The target was the nitrogen regulatory IIA component of the PTS system from Bacillaceae.

Target sequence: MQDDSFYQIYSNAALSTKNEVYVFLSNVARLEDPLQKEAVVKQLIQREGQGSMLIAEHVVLPHIESNKVGKSQIILIRLLHSIESWDAETKDIRLIIGVLLKENEDVQIKQKIASFMRALADEEYVDRLLTIEEEADFYKQIKR

Starting nanobody, numbered sequentially along the chain: EVQLVESGGGLVQAGGSLRLSCVASGIDIRGFFLAWYRQPPGNERDWVATIIGGLTFYADSVKGRFTVSRDNAKNTLYLQMNSLEPEDTATYYCWDRRSKIWGQGTLVTVSS

Backbone model:
Amino acid sequence: MQDDSFYQIYSNAALSTKNEVYVFLSNVARLEDPLQKEAVVKQLIQREGQGSMLIAEHVVLPHIESNKVGKSQIILIRLLHSIESWDAETKDIRLIIGVLLKENEDVQIKQKIASFMRALADEEYVDRLLTIEEEADFYKQIKR
Amino acid sequence: EVQLVESGGGLVQAGGSLRLSCVASGIDIRGFFLAWYRQPPGNERDWVATIIGGLTFYADSVKGRFTVSRDNAKNTLYLQMNSLEPEDTATYYCWDRRSKIWGQGTLVTVSS
């Protein structure tokens, strides 16, 4: 069984704007209904209206908890070229960490997600995710 | 300048409750990655809980007993601690991921 399948990892992604990122997230997400992609983009936009998604320099964490999400997913996107202007106040984004949570998620899965969130508090870990040049090493930092 | 000031610590008997406050200035706490940590006497600082926007996450040792919340009007993060145990004795710190600023801490002592 693939308990680790809740990670999706994309290195060298060619996304140039915030909207492209939200569309990408909706396209790769494991939704209850694949026809609900536009609703997920709308939810991400609504969430950003509640405050900044910037968690560190160059790193944004778009996130929702939604009944449209069929399986909780952590979607990591390392950009090939930075997004120079994410929004008026958020510049030079290089790493996107999408967190799409199923409503009423299993406690064991919530614990795995919490462990990942705890790891993000480690400044050295996030700096490594931003700076590791080799693709294989990037994958290892996430799946260790 | 970013400042975080914790308060609400004190002496409480096992089974009791306390609510800690972390008042922020220089940042807007909406949507930020904020956390509570604690440092038991003679030990390293341990993660307690994280709030990121509307999402909350807890260490296993406190899940079900502690609740993180915030009051955006007061720019304040809270930690509600219920069913306290002597092993919860520690100095509690709030922390902001973006600014990397720690508060000065507030001491919680849980007596048996």

All structures and binding effects described here were computed, and none was measured.

## Design 1: G31A

The first substitution, G31A, added a methyl group in the nanobody's CDR1, where the glycine had lightly brushed target residues R47, Q50, G51 and S52. It was predicted to weaken binding, and the starting sequence was kept. The alanine variant could not be placed on the target with confidence. Glycine allows close approach and unusual backbone angles, and the loop may have needed either property.

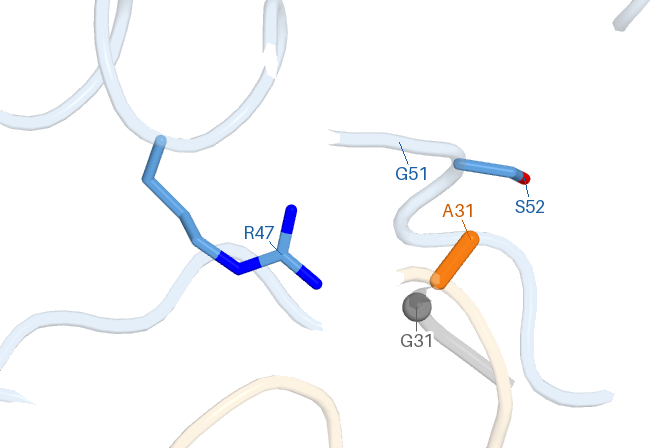
G31A near target R47, G51 and S52, with the old side chain in gray, the new one in orange and the target's residues in blue. Throughout, dashed lines are the polar contacts of just the one model drawn; the text counts only contacts that most of the models share.

## Design 2: L55A

In CDR2, L55A shortened a leucine that had packed against H63 and L101, both on strands of the target. This design scored far below the starting nanobody and was dropped. No reliable binding pose emerged. Alanine probably could not reach the surface that leucine had covered, giving up the benefit of burying it.

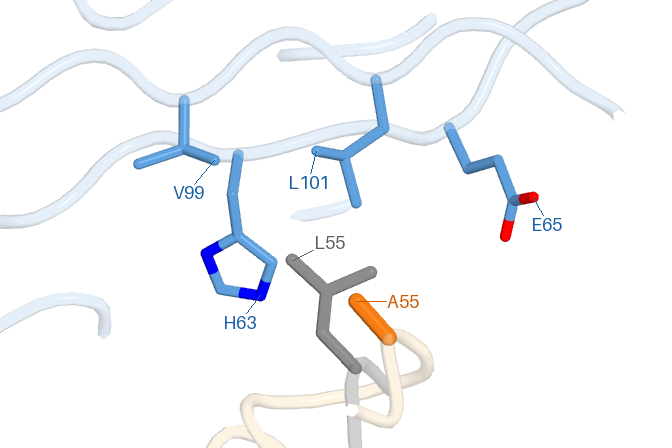
L55A beside target H63, E65, V99 and L101.

## Design 3: F57W

F57W enlarged the CDR2 aromatic ring that rested on I113, A114 and M117 of a target helix. The modelled interface deteriorated sharply, so phenylalanine stayed. The position of the altered nanobody was uncertain, but a plausible explanation is that tryptophan's larger, partly polar indole did not fit this hydrophobic patch.

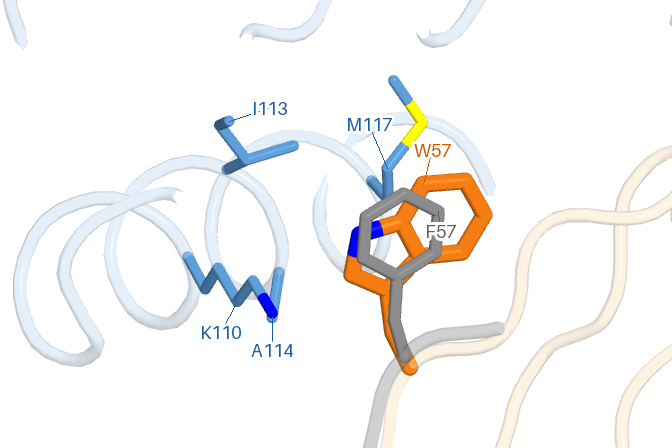
F57W with target K110, I113, A114 and M117.

## Design 4: R97N

The CDR3 arginine replaced in R97N had donated a hydrogen bond to the backbone of target L120 and lain against A121 and E123. With asparagine, the design scored below the starting sequence and was set aside. It gave no dependable model of the complex. Asparagine can donate hydrogen bonds too, but it is short and neutral, and it probably lacked the reach and charge suited to this acidic part of the target.

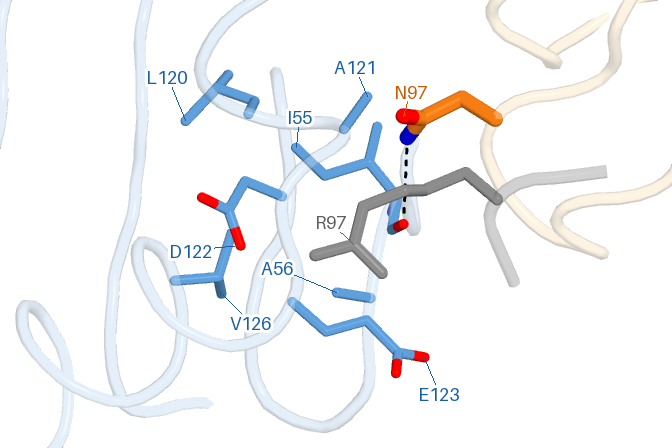
R97N among target I55, A56, L120, A121, D122, E123 and V126.

## Design 5: G54T

G54T placed a small, branched, polar side chain in CDR2, at a glycine that had only grazed target R47 and H63. The substitution was predicted to strengthen binding and was carried forward in the new best design so far.

The backbone of T54 formed a hydrogen bond to target H63, and the neighboring nanobody residue L55 gained contact with target V99. Since the new bond came from the backbone, threonine may have helped by holding the loop in a favorable shape.

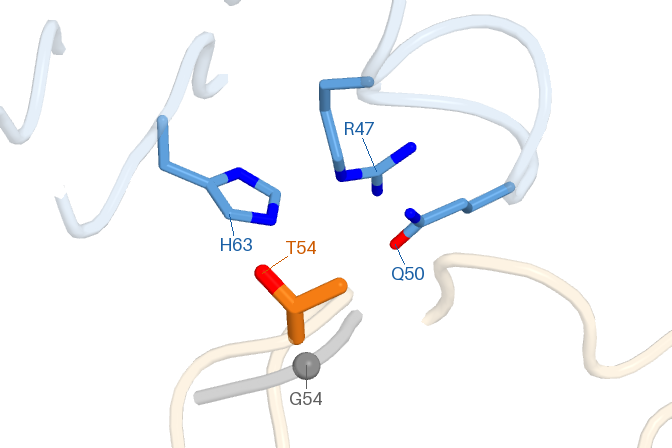
G54T next to target R47, Q50 and H63.

## Design 6: R98P

R98P introduced proline into CDR3 in place of an arginine that, in the G54T design, made only glancing contact with target L54. The result scored below the best design so far and was not retained. Its pose was unresolved, and so faint an original contact does little to explain the loss. Proline restricts the backbone and removes both an amide hydrogen and arginine's charge, any of which could have mattered.

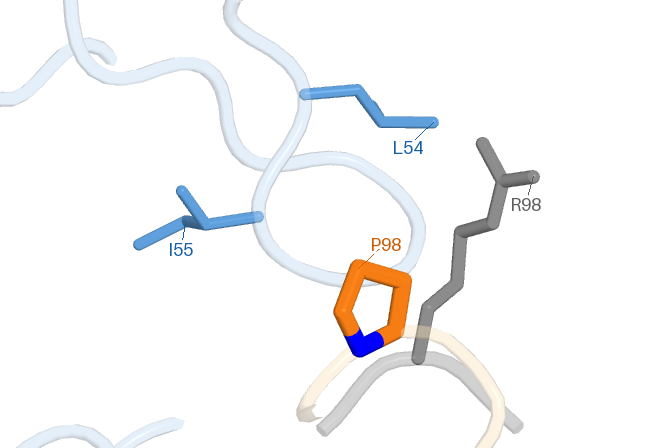
R98P near target L54 and I55.

## Design 7: R30E + W95V

R30E + W95V reversed a charge in CDR1 and shrank an aromatic residue in CDR3. R30 had packed against target G51, and W95 against target A121. Together the substitutions were predicted to weaken binding greatly, and both were discarded.

There was no trustworthy pose to inspect. Valine may have left a gap over A121, or glutamate may have been poorly suited to the surface around G51. Neither was tested alone, so their effects could not be separated.

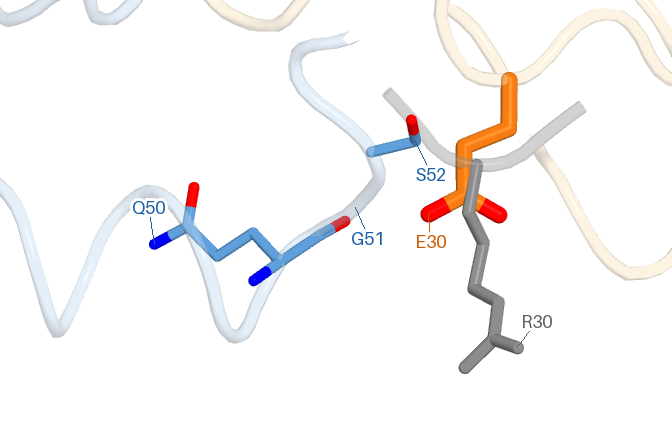
R30E, one of the two substitutions, with target Q50, G51 and S52.

## Design 8: G53F

With G53F, a bulky ring went into CDR2 at a glycine that had just touched target R47 and H63. The modelled interface deteriorated severely relative to the best design so far, and the glycine was kept. No convincing arrangement of the two proteins was found. The ring probably crowded the target or distorted the loop, a reminder that a lightly contacting glycine does not necessarily mark spare room.

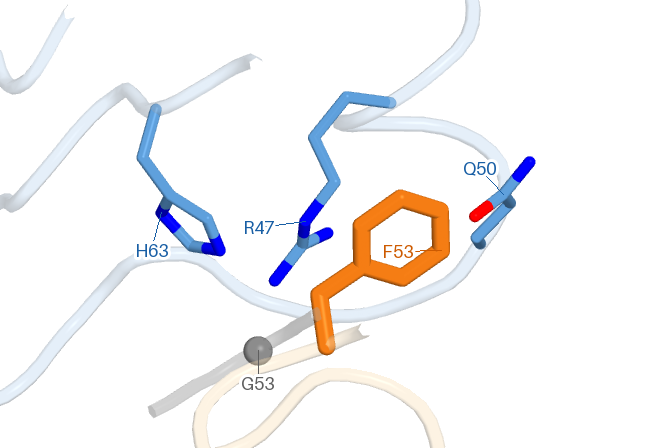
G53F beside target R47, Q50 and H63.

## Design 9: K100R

K100R exchanged one positive side chain for another in CDR3, where lysine had packed against target E123 and formed a salt bridge with it. The design scored about level with the best design so far and did not replace it.

Arginine reproduced both the packing and the salt bridge. Elsewhere, the backbone of nanobody G31 gained a hydrogen bond to target R47, without a clear overall benefit. Either long, positively charged residue appeared able to serve this site.

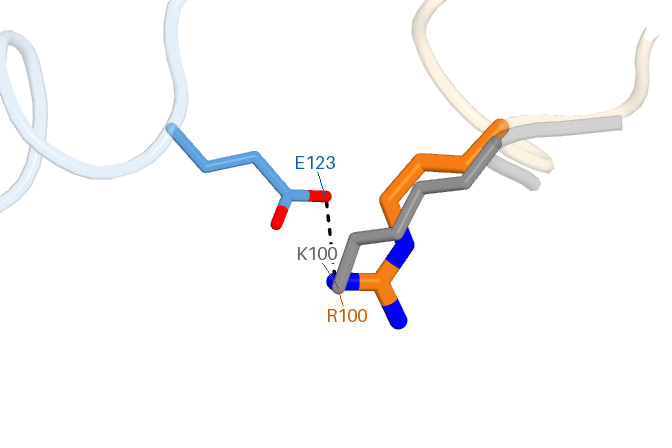
K100R and target E123.

## Design 10: G31S + L55R

G31S + L55R altered both CDR1 and CDR2. The glycine had skimmed target R47, Q50, G51 and S52, while the leucine had packed on target H63, V99 and L101. This pair scored far below the best design so far and was abandoned.

The prediction did not settle on a credible complex. Serine might have disturbed CDR1, as alanine may have done earlier, and arginine would have brought a charge onto a largely nonpolar patch. Either or both could account for the result.

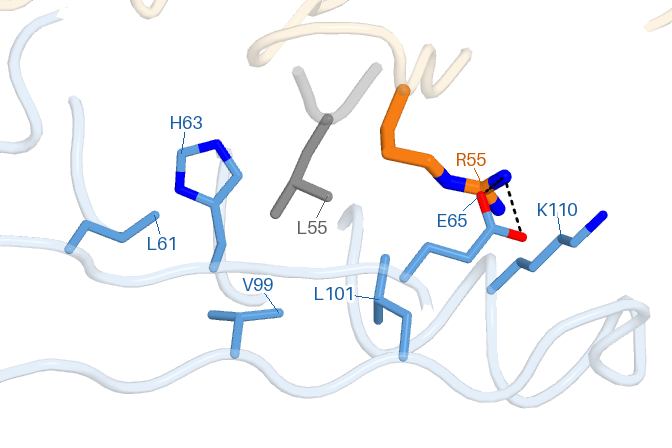
L55R, one of the two substitutions, among target L61, H63, E65, V99, L101 and K110.

## Design 11: R97K + R98G

Adjacent CDR3 arginines were replaced in R97K + R98G. R97 had hydrogen-bonded to the backbone of target L120 and packed on A121, whereas R98 had scarcely met target L54. Binding was predicted to weaken relative to the best design so far, so both arginines remained.

The new contacts could not be assigned reliably. Lysine keeps the charge but lacks arginine's flat guanidinium group with its several hydrogen-bond donors, and glycine removes a charge while loosening the loop. The loss agreed with the earlier single substitutions at these positions, though it could not be pinned on either one.

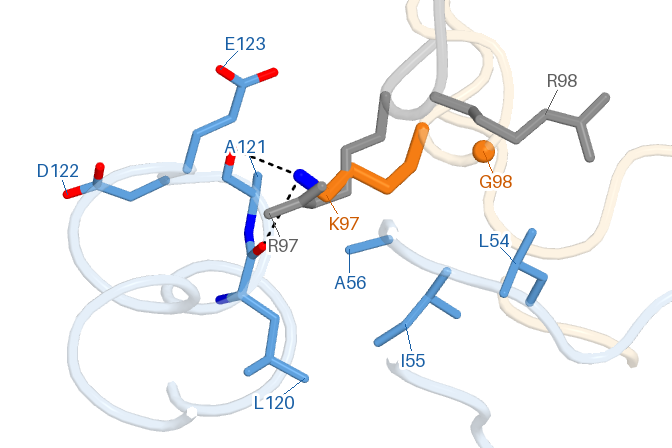
R97K + R98G with target L54, I55, A56, L120, A121, D122 and E123.

## Design 12: F57W

F57W was tried again, now in the nanobody carrying G54T, where the phenylalanine still lay on target I113, A114 and M117. It scored far below the best design so far and was again left out. As before, the pose was indeterminate. The same result in both backgrounds supported the inference that this helical patch suited a phenyl ring better than an indole.

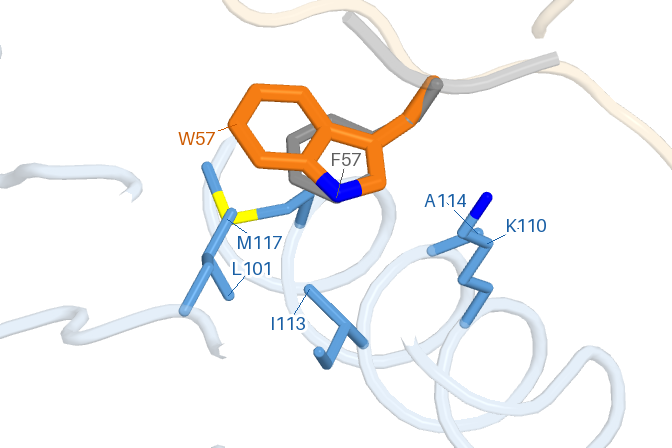
F57W in the G54T background, with target L101, K110, I113, A114 and M117.

## Design 13: F32I

F32I replaced a CDR1 aromatic ring, which had packed against S52 in a target loop, with a smaller branched side chain. The modelled interface improved greatly, and G54T + F32I became the best design so far.

I32 itself made only marginal contact with target S52, but other contacts shifted. The backbone of nanobody G31 hydrogen-bonded to target R47, nanobody I52 packed on H63 while leaving M117, and F57 reached target L101. Nanobody L55 lost contact with target V99.

Removing the ring may have let the loops settle more comfortably against the target. The G31 hydrogen bond alone was an unlikely explanation, because it had also appeared with K100R to no clear advantage.

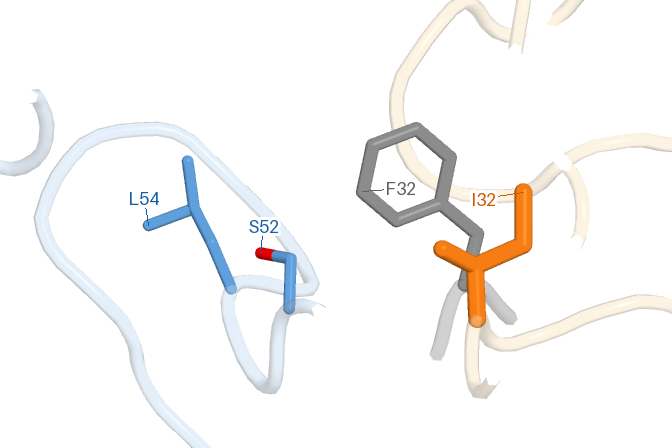
F32I near target S52 and L54.

## Design 14: F33V + I52S

F33V + I52S reduced two hydrophobic side chains of the nanobody. F33 in CDR1 had packed on target I55, M117 and L120, and I52 in CDR2 on target L61 and H63. A large loss of binding was predicted against the best design so far, and neither substitution was kept.

The variant had no well-defined pose. Shrinking both residues probably left a nonpolar region of the interface underfilled, although the share due to each was unknown.

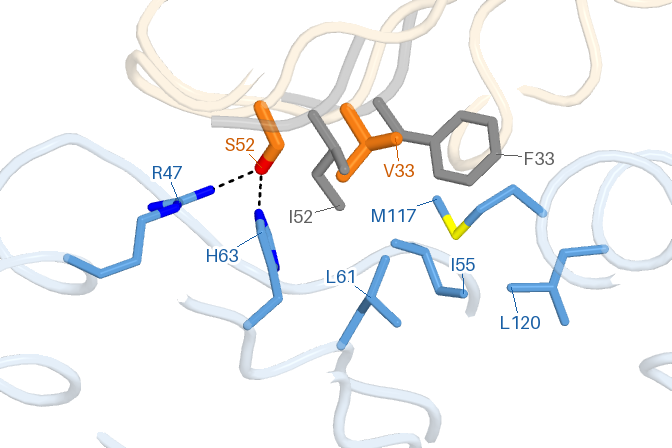
F33V + I52S among target R47, I55, L61, H63, M117 and L120.

## Design 15: I52T + S99N

I52T + S99N combined a CDR2 substitution with one in CDR3. The isoleucine had rested on target L61 and H63, and the serine had made no persistent contact with the target. The design scored above the best design so far, and both substitutions were carried forward.

T52 still packed on target H63 and now hydrogen-bonded to it through both backbone and side chain. N99, like the serine, had no lasting target contact. Nanobody F33 picked up target L61, framework residue Y37 packed on target A121, and W95 traded its packing on A121 for a hydrogen bond to that residue's backbone. Nanobody L55 lost target L101, and F57 lost A114.

Threonine retains isoleucine's branching while adding a hydroxyl, a plausible match for histidine. However, an indirect effect of S99N on CDR3 could not be excluded, so the gain belonged to the pair.

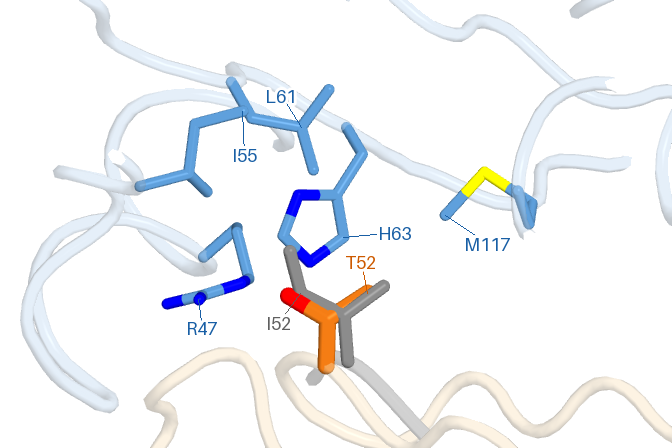
I52T, one of the two substitutions, with target R47, I55, L61, H63 and M117.

## Design 16: L55I

L55I moved the branch point of a CDR2 side chain that by then packed only on target H63. It was predicted to weaken binding compared with the best design so far, and leucine was retained.

The nanobody's new isoleucine touched target H63, I64, E65 and L101, and F57 regained target A114. In CDR3, however, R97 lost a salt bridge with target D127. Branching closer to the backbone may have shifted the nanobody enough to cost that distant interaction. Broader local contact did not yield a better design.

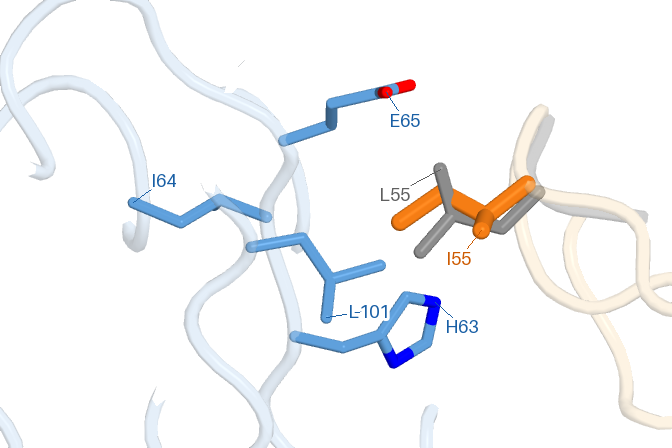
L55I beside target H63, I64, E65 and L101.

## The final design

The best design overall was design 15, which carried F32I + I52T + G54T + S99N. It scored far above the starting nanobody, and its interface was modelled with confidence.

Final sequence: EVQLVESGGGLVQAGGSLRLSCVASGIDIRGIFLAWYRQPPGNERDWVATITGTLTFYADSVKGRFTVSRDNAKNTLYLQMNSLEPEDTATYYCWDRRNKIWGQGTLVTVSS

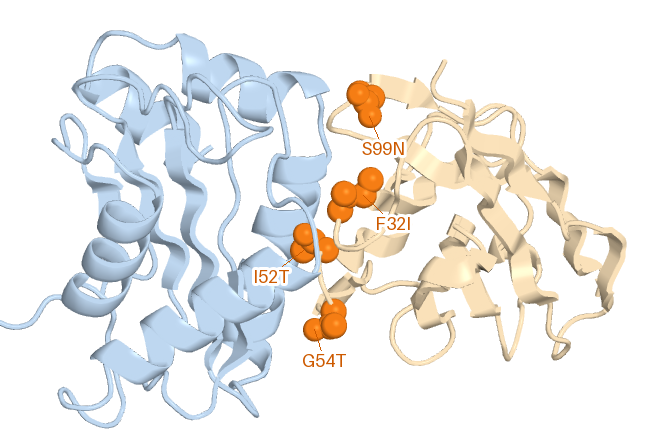
The whole final complex, with the target in pale blue, the nanobody in pale orange and the side chains that differ from the start as orange spheres.

## What the predictions favor

The predictions favored hydrophobic side chains of well-matched size at the center of the interface. Nanobody F33 covered target I55, L61, L120 and A121, while F57 lay on target L101, I113 and M117. Framework residues Y37 and W47 added packing on target A121 and R118. Near target H63, the preferred CDR2 had a small hydrogen-bonding threonine at 52 (tested only with S99N), glycine at 53, threonine at 54 and leucine at 55.

In CDR3, long, positively charged side chains suited the target's acidic edge. R97 hydrogen-bonded to the backbone of target L120 and E123 and formed a salt bridge with D127, as did K100, where arginine had done about as well in an earlier background. R98 hydrogen-bonded to target S52 and packed on target L54 and I55, and W95 bonded to the backbone of target A121. In CDR1, the models preferred glycine at 31, its backbone bonded to target R47, and isoleucine over phenylalanine at 32.

The predictions argued against added bulk at nanobody positions 31, 53 and 57, and against replacing L55, R97 or R98 with any residue tried. They also disfavored shrinking F33 together with residue 52, and shrinking W95 while reversing the charge of R30.